Researcher: The target is a ribosomal L7Ae/L30e/S12e/Gadd45 family protein from Eubacteriales.

Target sequence: MDTDTLGPSSVVGFKQVIRGLKSNLFKQVFIALDADKHIKTLIEEEADKKSVDVVYINTKEELGKLCGIEINAAAAALLK

Starting antibody Fv: VH: QVQLQESGPGLVKPSETLSLTCTVSGFSVSNNYLHWVRQAPGKGLEWLGVIKVGELIKYNTPFTSRLTISVDTSKNQFSLKLSSVTAADTAVYYCARERFLGLAHWGQGTLVTVSS VL: EIVLTQSPDFQSVTPKEKVTITCRASQSVEMLLHWYQQKPDQSPKLLIKHASDSLSGIPSRFSGSGSGTDFTLTINSLEAEDAATYYCQQSYSRPWTFGQGTKLEIK

Predicted structure:
């Protein structure tokens, strides 16, 4: 019962976000500013190709909390 | 291929309005944060403002009374007007496109001289 | 408004040497600090975003580090074409601001 989370239309994890971006599934993606550069670059480039909004969250810990999980998250996304 | 190109008069008289247009290609002005930056001769970079159609217009504090940034979506252009200019407004003016919270793409710049 | 102070203002450097440029913010900008290169009579070019993320096509000799208030741009093994003015810029809060610039010349 998380009132401060992205909700059931969200996807968490770098691989899932990349896959969904390539399949044009998302309206918005989230990237932690402290995520690994390689991960950030892959998501940023794909989101740019698909004209998907990118939102930055300060840390992986904060993004994990936004996703309603107890672990860090480098990326997340919202389904269309 | 992303490109931005500034155009407008190179010479403007004091007290008149400086007017510049940025013509872009490779992206739409409708879905982008679009910036103006200037650089007085021999000086550093000064951020002037940003526009995103239907969402945001923000000007740097010293310019709030004199600066207008606008968008023409039908021509894929955005523009700058700076009123009541003085010699202190002599600068190279750049348009730029923001990506990922950085100014990733820049025009080549156009020098505007304010002189009688 | 967030003030960015660069050091040094100017440096004359021998090719192949290491160059370090610093940028200090008047308050935390987290990782939202970017570095630009401007060669004479050219527009600025974004080199590093988010403190340390090199843009595609930027030579590997350029690297950035830091967070919060203290940031560094490093050029390992300077080349002649690196003679330029370098600016830091924050996008943490509007108005966006630039450092005053660091001019590098080749000896």
């Amino acid at each position: 019962m998380d009132t401060d989370t992205l909700g059931p239309s969200s996807v968490v994890g770098f691989k899932q976000v990349i896959r969904g971006l390539k399949s044009n599934l998302f309206k918005q993606v989230f990237i932690a500013l402290d995520a690994d550069k390689h991960i950030k670059t892959l998501i940023e480039e794909e989101a740019d190709k698909k004209s998907v909004d990118v939102v930055y969250i300060n840390t992986k810990e904060e993004l994990g909390k936004l996703c309603g999980i107890e672990i860090n998250a480098a990326a997340a996304a919202l389904l269309k | 291929q992303v490109q931005l190109q500034e155009s407008g008069p190179g010479l403007v008289k004091p007290s008149e309005t400086l007017s510049l247009t940025c013509t872009v290609s490779g992206f739409s002005v409708s879905n982008n944060y679009l910036h103006w930056v200037r650089q007085a001769p021999g000086k550093g970079l000064e951020w002037l403002g940003v526009i995103k159609v239907g969402e945001l217009i923000k000007y740097n504090t010293p310019f709030t009374s004199r600066l207008t940034i606008s968008v023409d979506t039908s021509k894929n252009q955005f523009s700058l007007k700076l009123s009541s200019v003085t010699a202190a407004d002599t600068a190279v003016y750049y348009c730029a496109r923001e990506r990922f919270l950085g100014l990733a793409h820049w025009g080549q710049g156009t020098l505007v001289t304010v002189s009688s | 408004e967030i003030v960015l102070t660069q050091s040094p203002d100017f440096q004359s450097v021998t090719p192949k040497e290491k160059v370090t440029i610093t940028c200090r913010a008047s308050q935390s900008v987290e990782m939202l600090l970017h570095w630009y290169q401007q060669k004479p009579d050219q527009s600025p070019k974004l080199l590093i975003k988010h403190a340390s993320d090199s843009l595609s096509g930027i030579p590997s000799r350029f690297s950035g580090s830091g967070s919060g208030t203290d940031f560094t741009l490093t050029i390992n093994s300077l080349e002649a074409e690196d003679a330029a003015t370098y600016y830091c810029q924050q996008s943490y809060s509007r108005p966006w601001t630039f450092g005053q610039g660091t001019k590098l010349e080749i000896k």

Modeller: Every structure and outcome discussed here is a prediction, and none rests on a binding measurement.

Researcher: Numbering each chain sequentially, what comes of glutamate in place of VH Arg99, threonine in place of VL Glu30 and isoleucine in place of VL Leu32?

Modeller: Predicted affinity is far lower, so the starting Fv remains the working design. Arg99 forms a salt bridge with target Asp48, while Glu30 and Leu32 rest against target Asn58 and Leu33. The variant has no reliable placement. Facing Asp48 with another acid is a likely cause, though the substitutions are not separated.

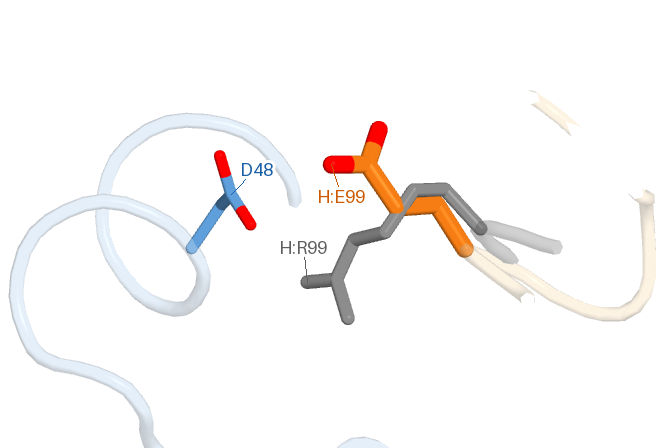
Glutamate (orange) in place of VH Arg99 (gray), with target Asp48 (blue). In every panel, a dashed line is a polar contact in that particular model; only those that persist from model to model count as bonds in the text.

Researcher: What about asparagine in place of VH Tyr33, histidine in place of VH Phe100 and threonine in place of VL Ser54?

Modeller: This variant greatly outperforms the start in silico and becomes the working design. In CDR-H3, His100 keeps phenylalanine's packing against target Glu44 and Tyr56 and adds hydrogen bonds to target Asp48 and Tyr56. Before and after, VH position 33 lacks steady contact and VL position 54 only grazes target Lys37. A ring that both packs and hydrogen-bonds may explain the gain, but all three substitutions arrive together.

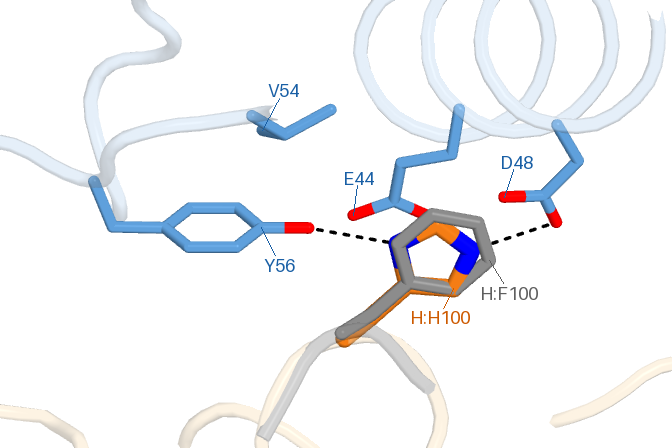
Histidine in place of VH Phe100, with target Glu44, Asp48 and Tyr56.

Researcher: And glutamate in place of VL Leu32, with leucine in place of VL Asp53?

Modeller: It underperforms the working design badly in silico. Leu32 makes a hydrophobic contact with target Leu33, and Asp53 lies against target Lys37 and Lys40, pairing with the latter's charge. No dependable complex emerges, plausibly because an acid now meets a nonpolar spot and a nonpolar group meets the lysines.

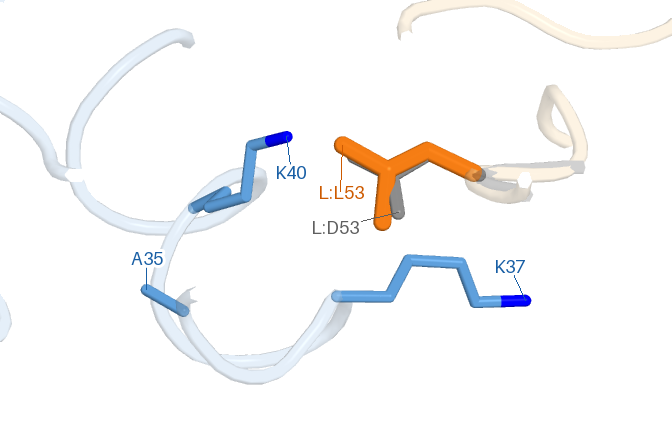
Leucine in place of VL Asp53, overlaid on the earlier design's pose, with target Lys37 and Lys40.

Researcher: How does histidine in place of VL Glu30 fare alongside asparagine in place of VL Tyr92?

Modeller: Predicted affinity is higher, and both are carried forward. Glu30, in CDR-L1, simply rests against Asn58 in a target loop, whereas histidine also hydrogen-bonds to it. That bond may help. Position 92 in CDR-L3 has no lasting target contact either way, although an indirect contribution remains possible.

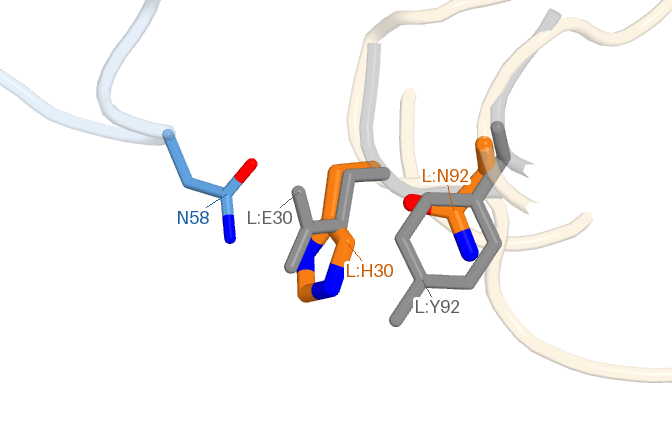
Histidine in place of VL Glu30 and asparagine in place of VL Tyr92, with target Asn58.

Researcher: What happens with threonine in place of VH Arg99, serine in place of VL Lys49 and alanine in place of VL His50?

Modeller: Predicted affinity is much lower. Arg99 and the framework residue Lys49 form salt bridges with Asp48 and Glu44 on the target helix. His50 sits against target Leu33, Lys40 and Tyr56, hydrogen-bonding to Lys40. The variant's position is uncertain, and its shorter, neutral side chains probably cannot replace those interactions.

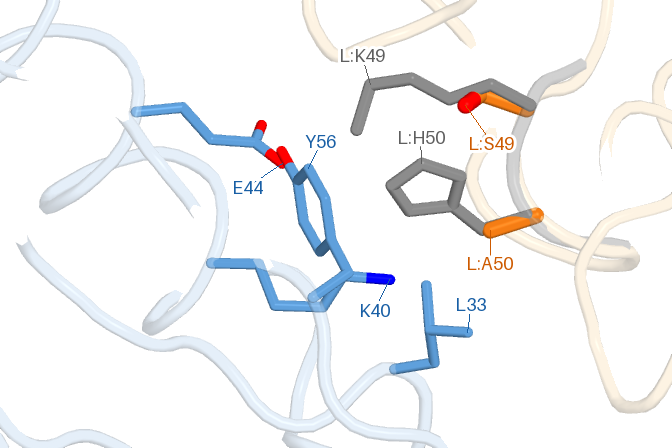
Alanine in place of VL His50 and serine in place of VL Lys49, overlaid on the earlier design's pose, with target Leu33, Lys40, Glu44 and Tyr56.

Researcher: And tyrosine in place of VH His100, with methionine in place of VL His50?

Modeller: The pair underperforms by a wide margin in silico. Both histidines touch target Tyr56, and they hydrogen-bond to target Asp48 and Lys40 respectively. Without them there is no convincing arrangement. Tyrosine may be too long, or methionine too poor a hydrogen-bonding partner.

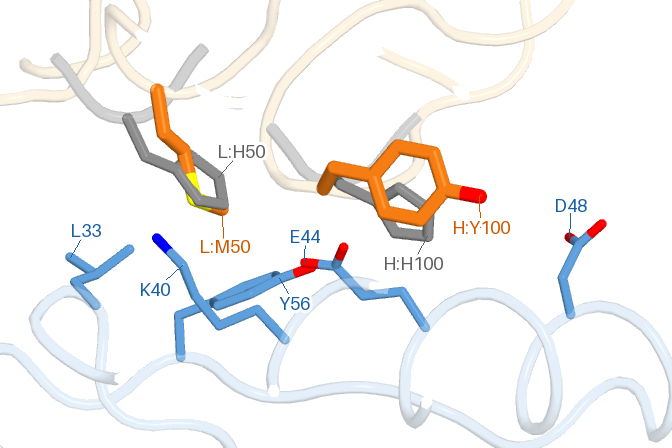
Methionine in place of VL His50 and tyrosine in place of VH His100, with target Lys40, Asp48 and Tyr56.

Researcher: What of glutamine in place of VH His100, arginine in place of VL Lys49 and aspartate in place of VL Thr54?

Modeller: Predicted affinity is far lower. In the working design, His100 hydrogen-bonds to target Asp48, Lys49 pairs with target Glu44, and Thr54 has a backbone hydrogen bond with target Lys37. The replacements could in principle do similar jobs, but the variant cannot be placed with confidence, so its contacts offer no explanation.

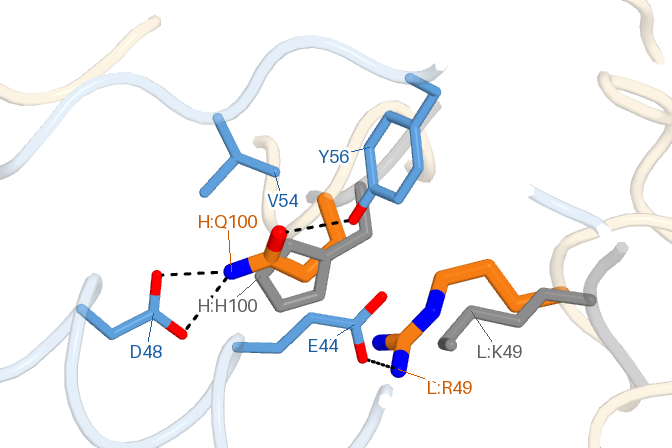
Glutamine in place of VH His100 and arginine in place of VL Lys49, with target Glu44, Asp48 and Tyr56.

Researcher: Suppose phenylalanine returns in place of VH His100, with threonine in place of VL Asp53?

Modeller: That variant strongly underperforms in silico. Phenylalanine touches target Glu44, Asp48 and Tyr56 but cannot hydrogen-bond to Asp48. Threonine gives up the salt bridge to target Lys40 and only brushes target Lys37 and Thr41. VL His50 also loses its packing against Lys40, and VL Thr54 its backbone bond with Lys37. Polar losses on both chains probably contribute.

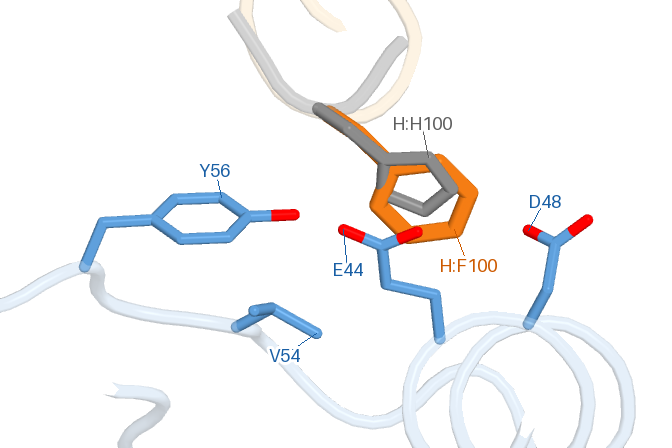
Phenylalanine in place of VH His100, with target Glu44, Asp48 and Tyr56.

Researcher: How about arginine in place of VH His100, and tryptophan in place of both VL Lys49 and VL Thr54?

Modeller: The result is much lower predicted affinity. The original residues bond with target Asp48, Glu44 and Lys37, all along the helix, whereas the variant finds no settled position. Three larger side chains may crowd that surface, and tryptophan cannot supply lysine's charge.

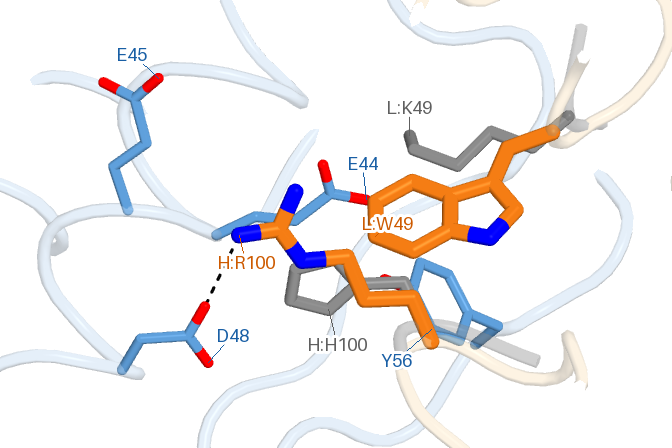
Arginine in place of VH His100 and tryptophan in place of VL Lys49, with target Glu44, Glu45, Asp48 and Tyr56.

Researcher: What does arginine in place of VL His50 do alone?

Modeller: It underperforms heavily in silico. Histidine fits among target Leu33, Lys40 and Tyr56, and this single substitution leaves no trustworthy complex. A long, positive side chain probably suits the site poorly, especially as VL Lys49 already puts a positive charge near target Lys40.

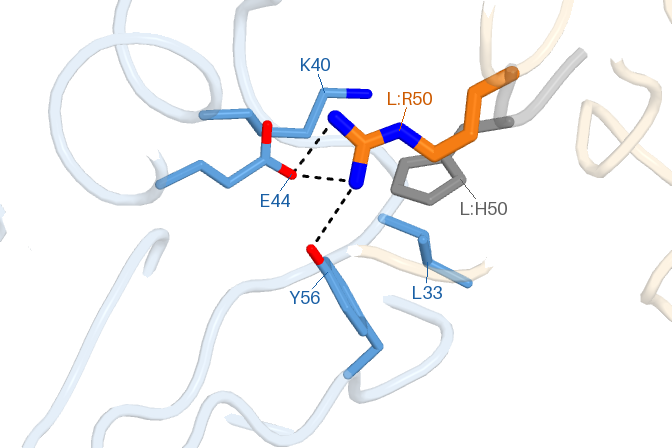
Arginine in place of VL His50, with target Leu33, Lys40, Glu44 and Tyr56.

Researcher: And tryptophan in place of VH Leu101?

Modeller: Predicted affinity is lower, so leucine stays. Leucine leans on target Tyr56. Tryptophan keeps that contact and reaches target Val55, while VH Lys52 gains a salt bridge to target Asp53. These added contacts do not explain the decline.

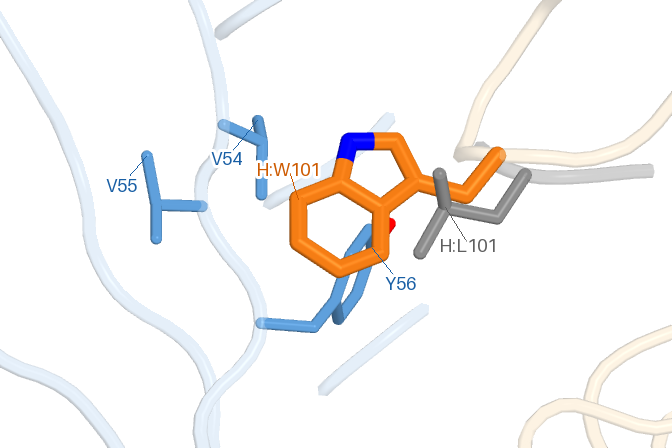
Tryptophan in place of VH Leu101, with target Val54, Val55 and Tyr56.

Researcher: What about phenylalanine in place of VH Leu101, with leucine in place of VL Asp53?

Modeller: In silico, the variant underperforms severely. Leu101 contacts target Tyr56 and Asp53 pairs with target Lys40, but the new residues have no reliable contacts to compare. Each variant lacking Asp53 fares far worse, which suggests its charge matters, though each also carries another substitution.

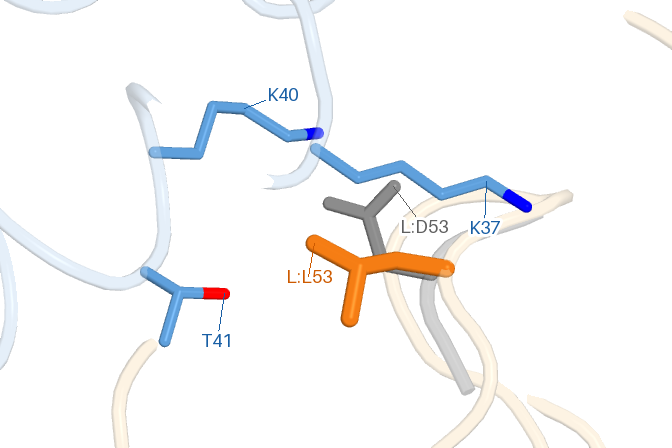
Leucine in place of VL Asp53, with target Lys37, Lys40 and Thr41.

Researcher: How does tyrosine in place of VL His50 compare?

Modeller: Its predicted affinity is lower than the working design's. Tyrosine preserves the packing against target Leu33, Lys40 and Tyr56, but hydrogen-bonds to target Glu44 and Tyr56 instead of Lys40. VH His100 gains packing against target Asp48, while VL Lys49 loses its salt bridge to Glu44. A ring seems to preserve the fit, with histidine supporting the better polar network.

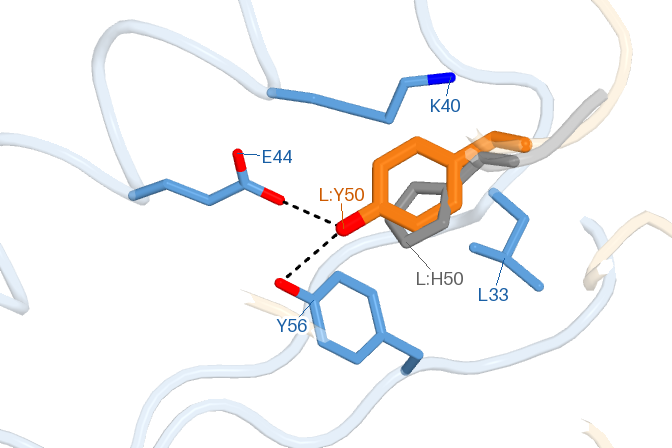
Tyrosine in place of VL His50, with target Leu33, Lys40, Glu44 and Tyr56.

Researcher: And asparagine in place of VH His100, with tryptophan in place of VL Met31?

Modeller: Predicted affinity is far lower. His100 engages target Glu44, Asp48 and Tyr56, and Met31 lies against target Leu33 and Asp34. The variant has no well-defined docking. Asparagine may offer too little packing surface, or tryptophan may be too bulky for that loop.

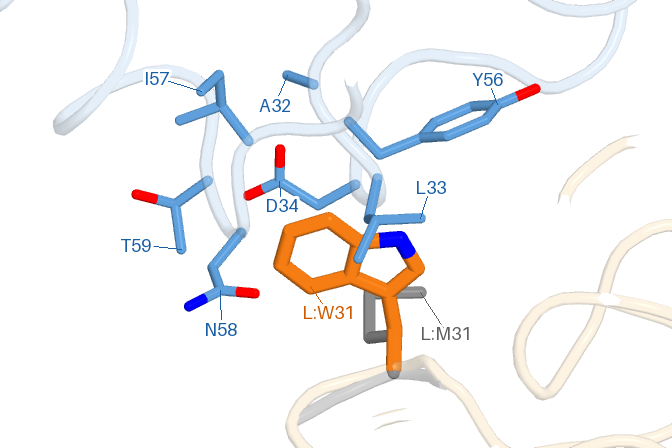
Tryptophan in place of VL Met31, overlaid on the earlier design's pose, with target Leu33, Asp34, Tyr56 and Asn58.

Researcher: What comes of lysine in place of VL Ser52?

Modeller: It outperforms the working design in silico and is kept. Serine has no steady target contact, whereas lysine reaches from CDR-L2 to lie against target Asp34 and hydrogen-bond to the backbone of target Ala35. VL Thr54 also gains a hydrogen bond to target Lys37. These gains apparently outweigh having another positive charge near target Lys40.

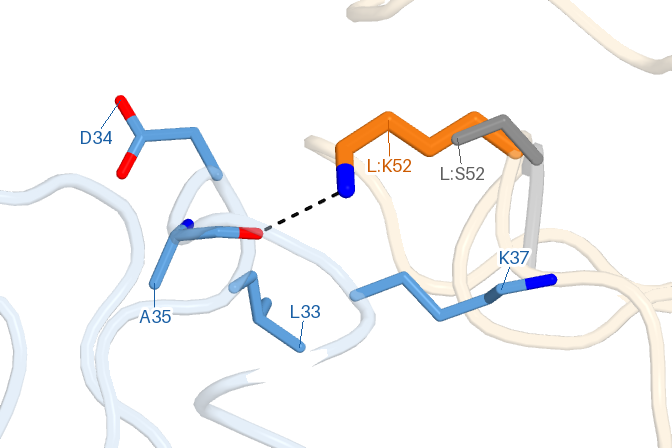
Lysine in place of VL Ser52, with target Leu33, Asp34, Ala35 and Lys37.

Researcher: Which design is best overall?

Modeller: The one carrying VH Asn33 and His100 with VL His30, Lys52, Thr54 and Asn92. It far outperforms the start in silico, and its interface is confidently predicted.

Final sequence: VH: QVQLQESGPGLVKPSETLSLTCTVSGFSVSNNNLHWVRQAPGKGLEWLGVIKVGELIKYNTPFTSRLTISVDTSKNQFSLKLSSVTAADTAVYYCARERHLGLAHWGQGTLVTVSS VL: EIVLTQSPDFQSVTPKEKVTITCRASQSVHMLLHWYQQKPDQSPKLLIKHAKDTLSGIPSRFSGSGSGTDFTLTINSLEAEDAATYYCQQSNSRPWTFGQGTKLEIK

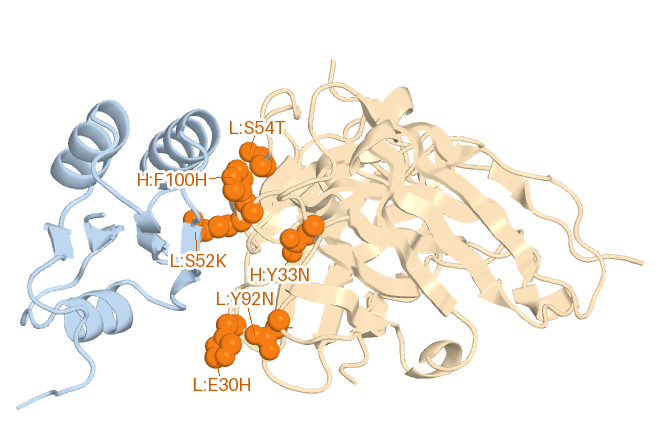
The final complex, with the target pale blue, the binder pale orange and side chains that differ from the start as orange spheres.

Researcher: What does this target want from a binder?

Modeller: The predictions favor compact, hydrogen-bonding rings around target Tyr56, namely histidine at VH 100 and VL 50, with the more direct evidence at VL 50. Along the target helix they favor complementary charges: VH Arg99 for Asp48, VL Lys49 for Glu44 and VL Asp53 for Lys40, although none is varied alone. Medium-sized hydrophobic residues supply packing, VH Leu101 against target Tyr56 and VL Met31 and Leu32 against target Leu33. Polar side chains at VL 30, 52 and 54 add hydrogen bonds to target Asn58, Ala35 and Lys37, with lysine at 52 the only gain isolated.

They disfavor arginine or tyrosine at VL 50, tryptophan at VH 101, and combinations that replace VH His100 or remove the charges facing the helix.